# Side-chain swaps in a minibinder against a Bacillota DUF177 protein

The site on this DUF177 domain-containing protein from Bacillota posed a mixed chemical problem. Leucine, methionine and aromatic side chains lay among acidic and basic ones, so a binder had to cover nonpolar surface while accommodating nearby charges. The starting design was a 63-residue minibinder with two helices. All structures and binding outcomes described here were computed predictions, not measurements.

Target sequence: MLTKKLMVCIIKLSASEVRIILVHISVDQLINKPGEQQEYTFTMSAGSLDLIEEGVEFAEPLSLWLTAIYNNGKVLLKGTLRTKVNLECSRCLQSFCYPFDGSFEEEIEVEDKAVLEVADLVREAFYTDFPLKPLCHIFCKGLCAACGANLNEQQCDCRSDHVDYRMLVLKKLLDQD

Starting binder sequence: SKKEKVMIIQLKIYARKLKIFIKIFEKLAKKAKTKKSKKRLKKIIKKLEKELEEVEDVLEEFQ

Modelled complex:
């Protein structure tokens, strides 16, 4: 097996259409082999999937692994997406590279379709599994509430003689469960 | 106080992320082709909206 090529569908597009990518699977190929699992791999840019949003920076192309099985007019589609994104830690605000894994599973009726377009499923899985409170590491010490120092890099002599209830509520909202 | 500034900034960043993701899921829900997918996305939106309300309520206490 040779190349894992980036499959970006960029053809005769206006600037706004450059963000539209079609990840296609042929329905005919699936119907001809009912009950057999078919596997597909794609490498895509974030821009081709319209995943470039404010605050999300990709460090590498998105890899997609799909399996599909046809039975009785329906396709069971399972996908795994992998990439790396540059994020800011929710506790210490330091920039770091987060290894992203996402997945989806859908059952799609295909009796009137020639191709399956899966870009929206990939988008949904990406945002559903995206961490809204990312940590640079599990034991991140965060910032000192008194002086703002990054406690992972230094210690401070700030005192916490007065524990304000409101500060405890803020901390709970920022922490992951 | 200086303690409040650091945590308020962090919470404002979180609130902005929640607003952005709510808009993204609203777009996805409009494009959803199945009733099950649309229902799933609407539940996610409601969960995020509830979290945003809690965050915004706390932020008002510091103004």
């Amino acid at each position: 097996m040779l190349t894992k090529k980036l499959m970006v569908c960029i053809i005769k597009l206006s600037a706004s259409e450059v963000r539209i990518i079609l990840v296609h699977i042929s329905v005919d190929q699936l119907i001809n082999k009912p009950g057999e699992q078919q596997e597909y791999t794609f490498t895509m840019s974030a821009g081709s999937l319209d995943l470039i949003e404010e605050g999300v920076e990709f460090a590498e192309p998105l890899s997609l692994w799909l399996t599909a099985i046809y039975n009785n007019g329906k396709v069971l589609l399972k996908g795994t997406l992998r990439t790396k994104v540059n994020l800011e830690c929710s506790r210490c605000l330091q920039s770091f590279c987060y290894p992203f894994d996402g997945s989806f599973e859908e059952e799609i009726e295909v009796e009137d379709k020639a191709v399956l377009e899966v870009a929206d499923l990939v988008r949904e899985a990406f945002y559903t599994d995206f961490p809204l409170k990312p940590l640079c590491h599990i034991f991140c010490k965060g910032l000192c509430a008194a002086c703002g120092a990054n406690l992972n890099e230094q210690q401070c002599d700030c005192r916490s003689d007065h524990v304000d209830y409101r500060m405890l509520v803020l901390k709970k909202l920022l922490d992951q469960d | 106080s200086k303690k409040e500034k650091v945590m308020i900034i962090q919470l404002k960043i979180y609130a902005r992320k929640l607003k952005i993701f709510i808009k993204i899921f609203e777009k996805l829900a409009k494009k959803a082709k199945t009733k099950k997918s649309k229902k799933r996305l609407k539940k996610i939106i409601k969960k995020l909206e509830k979290e945003l309300e809690e965050v915004e309520d706390v932020l008002e206490e510091f103004q």

Each trial was built on and compared with the current lead, the best design up to that point.

## Trial 1: Lys3Ala

Lys3Ala was favored by the calculation and became the current lead. Near the start of the binder's first helix, lysine had rested on target Ala145 and Ala146, with a backbone-to-backbone hydrogen bond to Ala145. Alanine kept the packing without that bond. Binder Gln10 also lost its hydrogen bond to the target Arg91 backbone, while binder Glu4 was no longer close to the like charge of target Asp164. Relief of that repulsion may have helped, and a long charged side chain was apparently unnecessary on this nonpolar loop.

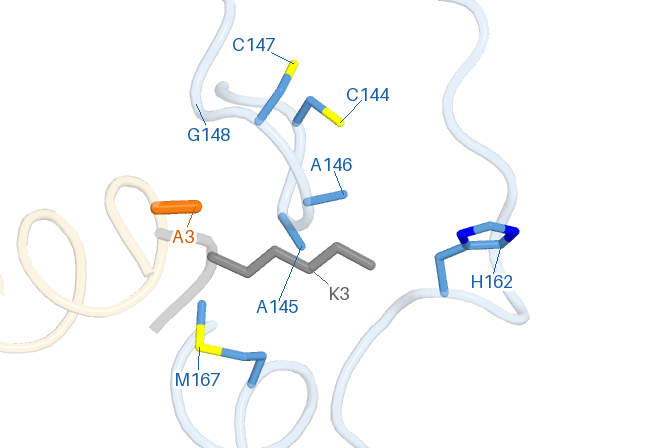
Lys3Ala near target Ala145 and Ala146, with the old side chain in gray, the new one in orange and target residues in blue. Throughout, dashed lines are the polar contacts of just the one model drawn; the discussion ignores those that don't recur across predictions.

## Trial 2: Arg40Leu and Glu54Met

Together, Arg40Leu and Glu54Met were predicted to weaken binding greatly, and neither was kept. Arg40, on the second helix, had formed salt bridges with target Glu106 and Glu124, whereas leucine found no stable partner. Methionine at binder position 54 lay against target Leu173, as glutamate had. The binder shifted, and its Phe21 left target Tyr127. The lost charge pairing was a likely cause, although this trial could not separate the swaps.

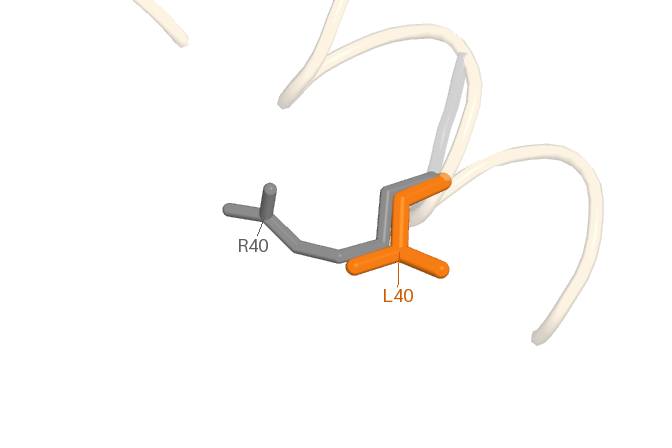
Arg40Leu, with the old binder overlaid on the new pose and no target residue near enough to draw.

## Trial 3: Arg40Gln

Arg40Gln alone was strongly disfavored by the calculation and was dropped. Glutamine, polar but shorter and uncharged, made no lasting contact in place of the salt bridges to target Glu106 and Glu124. The binder again moved, and new salt bridges from its Arg16 and Lys27 to target Glu53 and Glu124, respectively, did not compensate. Both replacements at position 40 suggested that a long cationic side chain helped fix the binder's placement.

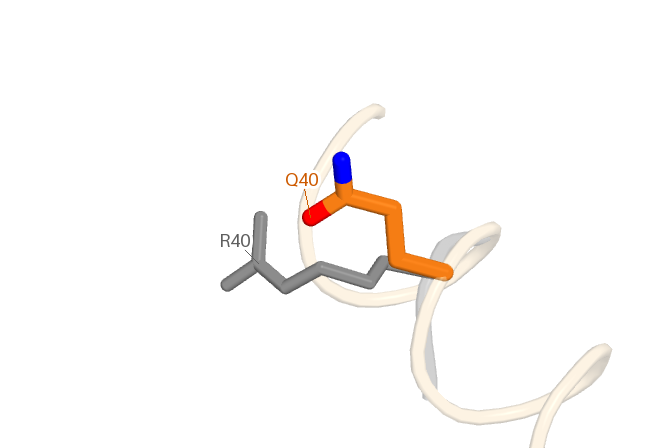
Arg40Gln, with the old binder superimposed on the new pose and no target residue within drawing range.

## Trial 4: Leu11Met

Leu11Met left predicted binding essentially unchanged, so leucine stayed. Both side chains reached from the first helix to target Leu170, Leu173 and Leu174. This leucine-rich face seemed to accept either branched or flexible hydrophobic residues of similar size.

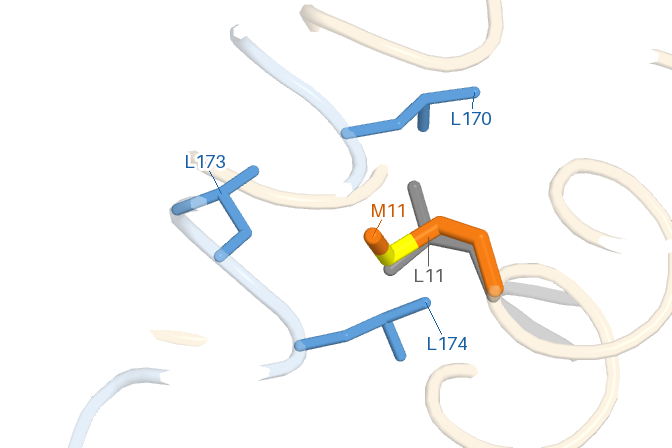
Leu11Met beside target Leu170, Leu173 and Leu174.

## Trial 5: Leu28Val

With Leu28Val, the modelled interface deteriorated sharply, and the swap was discarded. Leucine, late in the first helix, had lain against target Arg123 and Glu124, but valine reached only Glu124. Charged residues have nonpolar stems that can support packing, and valine was probably too short to cover them as leucine did. Its lower preference for helices may also have contributed.

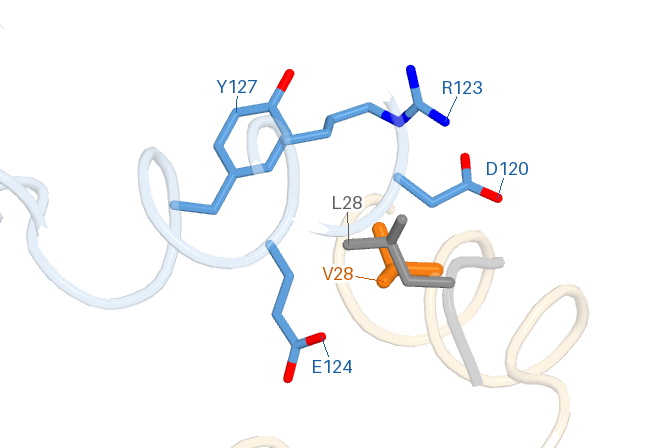
Leu28Val near target Asp120, Arg123, Glu124 and Tyr127.

## Trial 6: Ala3Ile and Phe62Glu

The calculation showed no clear preference for or against Ala3Ile with Phe62Glu, and the current lead stood. Isoleucine retained target Ala145 and exchanged Ala146 for Leu143, Gly148 and Met167. Near the binder's C-terminus, phenylalanine had covered target Arg166 and Leu170, while glutamate only grazed Arg166. Binder Glu4 gained a salt bridge to that arginine. Gains and losses may have cancelled, or both swaps may have mattered little.

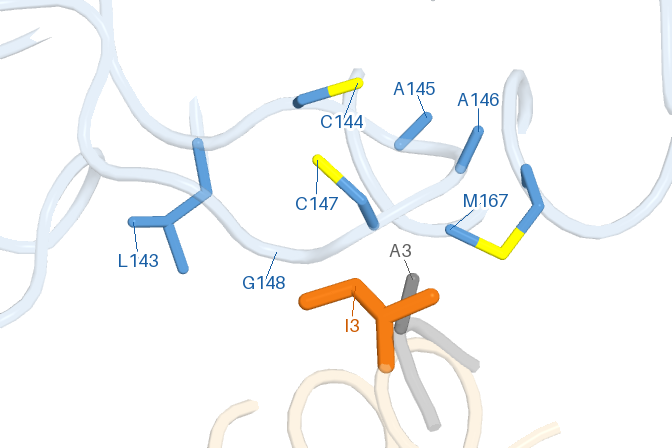
Ala3Ile among target Leu143, Ala145, Ala146, Gly148 and Met167.

## Trial 7: Tyr14Trp

Tyr14Trp was predicted to destabilize the complex and was not retained. From the first helix, either ring lay against target Leu132 and Lys133, so the contacts did not explain the decline. The bulkier indole gained no new partner.

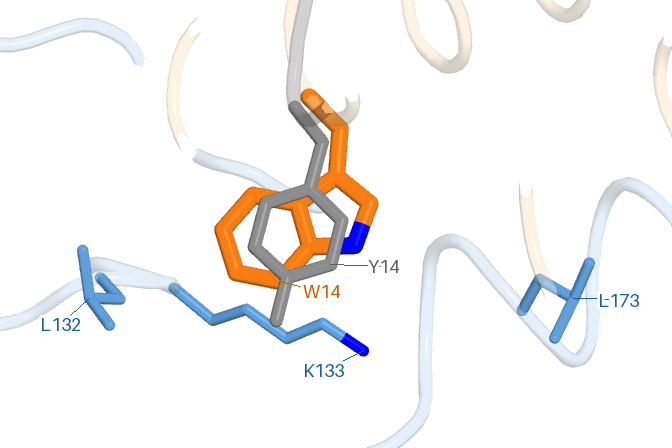
Tyr14Trp next to target Leu132, Lys133 and Leu173.

## Trial 8: Met7Phe and Phe21His

The modelled interface improved with Met7Phe and Phe21His, and both entered the current lead. Phenylalanine at position 7 kept methionine's contacts with target Ala145, Met167 and Leu170, though not Lys171 in this model. Further along the first helix, Phe21 had touched target Tyr127, Phe130 and Leu132. Histidine stayed on Leu132 and both touched and hydrogen-bonded to target Glu53. Binder Leu28 additionally reached target Asp120. A rigid nonpolar ring plausibly suited the first patch and a polar ring the second, but neither swap was tested alone.

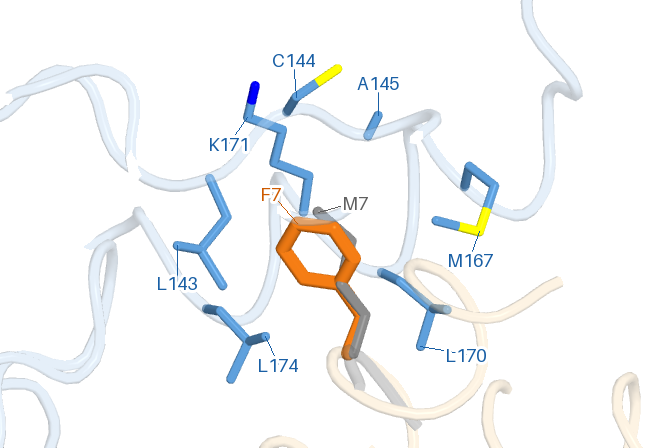
Met7Phe among target Leu143, Ala145, Met167, Leu170 and Lys171.

## Trial 9: Leu41Tyr

Leu41Tyr was disfavored by the calculation, and leucine was kept. Tyrosine preserved this second-helix position's packing on target Glu124 and added a hydrogen bond to it, but binder Leu28 lost touch with target Asp120. The larger ring may have disturbed neighboring packing, and a hydrogen bond that merely replaces one to water often gains little.

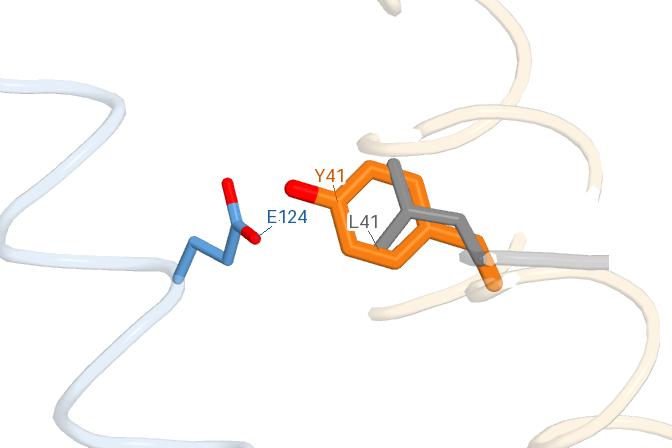
Leu41Tyr beside target Glu124.

## Trial 10: Leu18Ile and Leu28Tyr

The combination of Leu18Ile and Leu28Tyr was predicted to weaken binding and was set aside. Position 18, midway along the first helix, only brushed target Leu132 with either side chain. Tyr28 lay on target Asp120 and Glu124, as leucine had, while binder His21 stopped packing against target Glu53. These small differences did not reveal which swap was responsible.

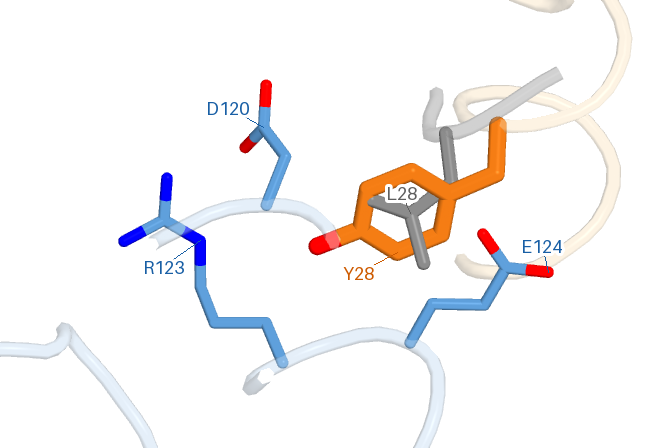
Leu28Tyr, made alongside Leu18Ile, near target Asp120, Arg123 and Glu124.

## Trial 11: Leu28Tyr

On its own, Leu28Tyr was predicted to destabilize the complex, leaving the current lead in place. Tyrosine remained on target Glu124 but touched Arg123 instead of Asp120. This swap could therefore account for the preceding decline without Leu18Ile. Since both valine and tyrosine fared worse, the position appeared to favor leucine's particular size and shape.

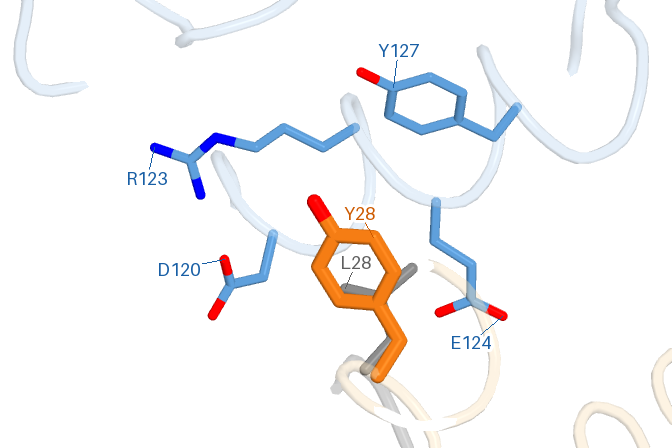
Leu28Tyr near target Asp120, Arg123, Glu124 and Tyr127.

## Trial 12: Ile24Ala

Ile24Ala was predicted to strengthen binding and was carried forward. Alanine still touched target Tyr127, and most of the changes appeared earlier along the same helix. Binder Ile20 gained packing on target Ile52 and Glu53, and binder Lys17 on target Glu54, although binder His21 lost its packing on Glu53. Removing bulk probably let the helix settle against this target loop.

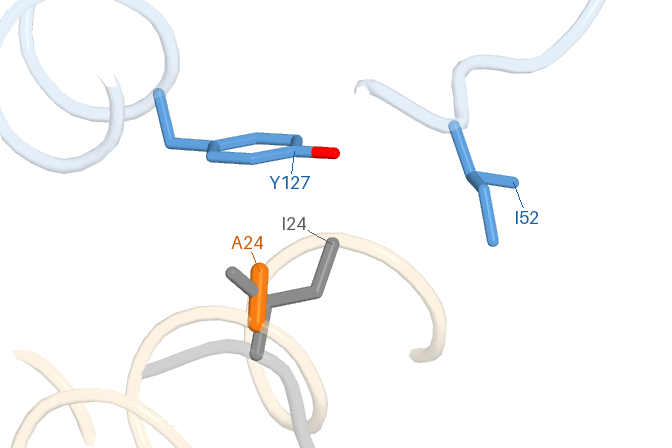
Ile24Ala beside target Ile52 and Tyr127.

## Trial 13: Lys17Arg

The modelled interface deteriorated with Lys17Arg, which was not adopted. Lysine had lain against target Glu54. Arginine instead touched target Leu132 and Pro134 and hydrogen-bonded to the Glu88 backbone. Binder Arg16 lost its salt bridge to target Glu54, and binder Leu11 left target Leu173. Although the charge was conserved, the broader guanidinium group seemed to favor another location, at the expense of contacts with the acidic loop.

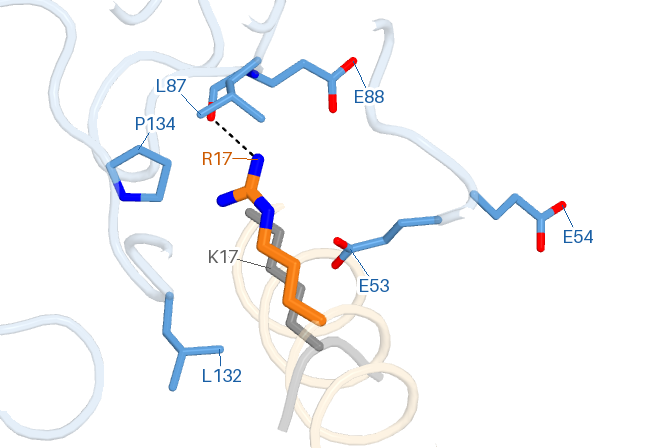
Lys17Arg among target Glu54, Glu88, Leu132 and Pro134.

## Trial 14: Lys2Arg and Lys17Arg

Pairing Lys2Arg with Lys17Arg was disfavored by the calculation, and both lysines remained. At the binder's N-terminus, Lys2 had no consistent partner, and arginine only skimmed target Cys147. Arg17 again left target Glu54, this time for Phe130 and Leu132, while binder Ile20 lost target Ile52 and Glu54. The result resembled that of Lys17Arg alone, with no sign of rescue from position 2.

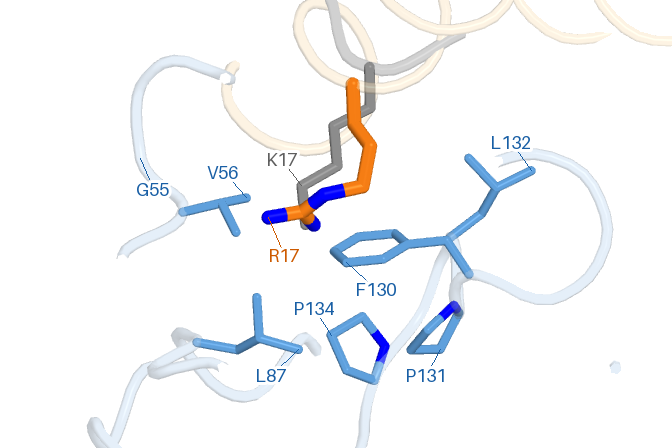
Lys17Arg, made alongside Lys2Arg, near target Phe130, Leu132 and Pro134.

## Trial 15: Leu18Trp

Leu18Trp was predicted to destabilize the complex severely and was rejected. Leucine had made only glancing contact with target Leu132, whereas tryptophan lay against both Leu132 and Lys133. Binder Tyr14 left Leu132 and met target Ser90, and binder Glu51 lost its salt bridge to Lys133. The large ring apparently competed for a surface that other binder residues already served.

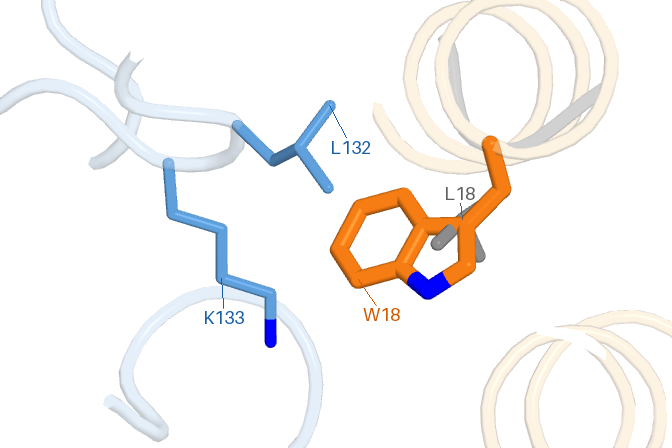
Leu18Trp against target Leu132 and Lys133.

## Trial 16: Leu28Asn

For Leu28Asn, the prediction was much weaker binding, so the current lead was unchanged. Leucine's packing across target Asp120, Arg123 and Glu124 gave way to a hydrogen bond with the Asp120 backbone, and binder Ile20 lost target Glu54. Despite the charged surroundings, a short polar side chain seemed a poor substitute for a well-fitted aliphatic one.

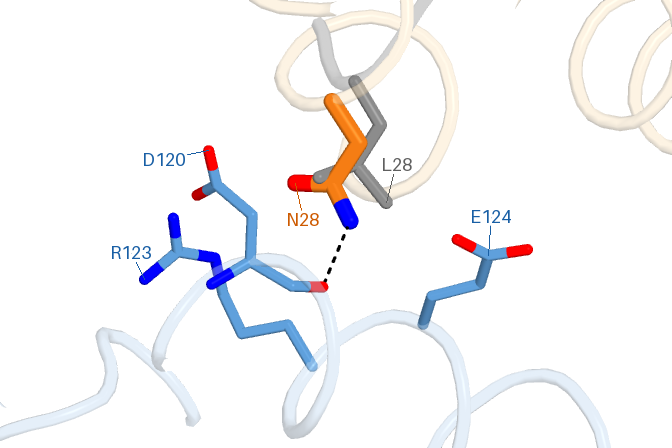
Leu28Asn near target Asp120, Arg123 and Glu124.

## Trial 17: Ile8Val and Lys17Arg

Ile8Val together with Lys17Arg was predicted to weaken binding, and neither was carried forward. Position 8, on the first helix, stayed at the fringe of target Leu170. Arg17 again traded target Glu54 for Leu132, Pro134 and a hydrogen bond to the Glu88 backbone. Binder Arg16 lost its salt bridge to target Glu54, and binder His21 its hydrogen bond to target Glu53. Every variant with Arg17 thus loosened contact with this loop, making arginine the likelier cause.

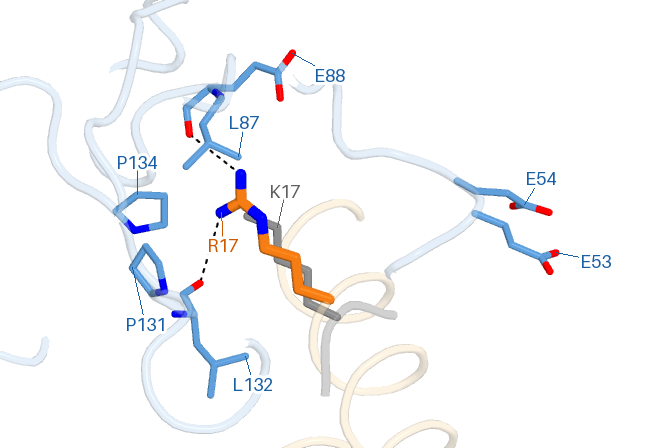
Lys17Arg, made alongside Ile8Val, among target Glu53, Glu54, Glu88, Leu132 and Pro134.

## Trial 18: Ala24Leu and Ile44Val

The modelled interface deteriorated markedly with Ala24Leu and Ile44Val, and both were discarded. Leucine touched target Tyr127 as alanine had, but binder Lys17 lost target Glu54 and binder Ile20 lost target Ile52 and Glu53. On the second helix, valine gave up isoleucine's faint contact with target Thr128. The reversal of the contacts gained with Ile24Ala pointed to bulk at position 24, though a contribution from Ile44Val could not be excluded.

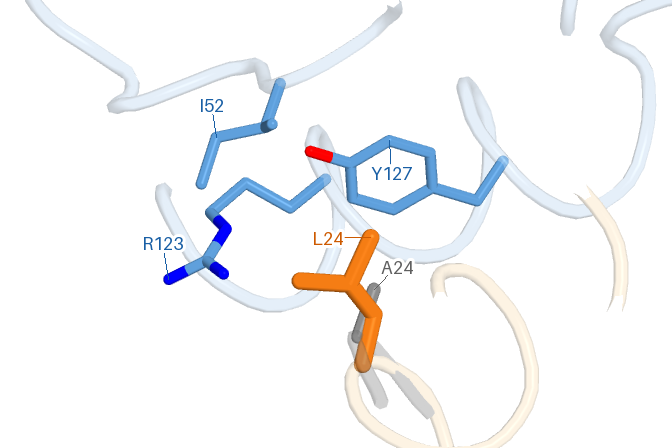
Ala24Leu, made alongside Ile44Val, near target Ile52, Arg123 and Tyr127.

## The final design

The best design was the one from trial 12, carrying Lys3Ala, Met7Phe, Phe21His and Ile24Ala. The calculation strongly favored it over the starting binder, and its interface was predicted with confidence.

Final binder sequence: SKAEKVFIIQLKIYARKLKIHIKAFEKLAKKAKTKKSKKRLKKIIKKLEKELEEVEDVLEEFQ

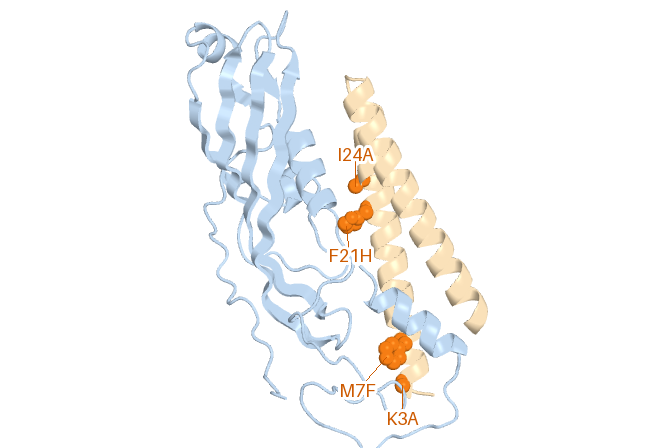
The whole final complex, with the target in pale blue, the binder in pale orange and the side chains changed from the start as orange spheres.

## What the predictions favored at this site

The modelled interface rested on nonpolar packing flanked by charge pairs. Binder Phe7, Leu11, Val58 and Phe62 covered the target helix bearing Met167, Leu170 and Leu173, with methionine also tolerated at position 11. Binder Tyr14 lay on target Leu132 and Lys133, and binder Phe25 on target Tyr127 and Thr128. Binder His21, favored jointly with Phe7, combined ring packing with hydrogen bonds to target Glu53 and the Tyr127 backbone.

The clearest preferences were for arginine at binder position 40, facing target Glu106 and Glu124, and leucine at position 28, across target Asp120, Arg123 and Glu124. Binder Arg16, Lys31 and Glu51 supplied further salt bridges, to target Glu54, Asp120 and Lys133 respectively, but were never varied. The calculation also favored alanine over lysine at binder position 3, alanine over isoleucine at 24, and lysine over arginine at 17.

The predictions argued against neutral replacements for binder Arg40, valine, asparagine or tyrosine at 28, tryptophan at 14 or 18, tyrosine at 41, and probably bulk at 24. Added contacts at one position often came with losses at its neighbors, so the predictions favored side chains that fitted their own patch while leaving the rest of the interface seated.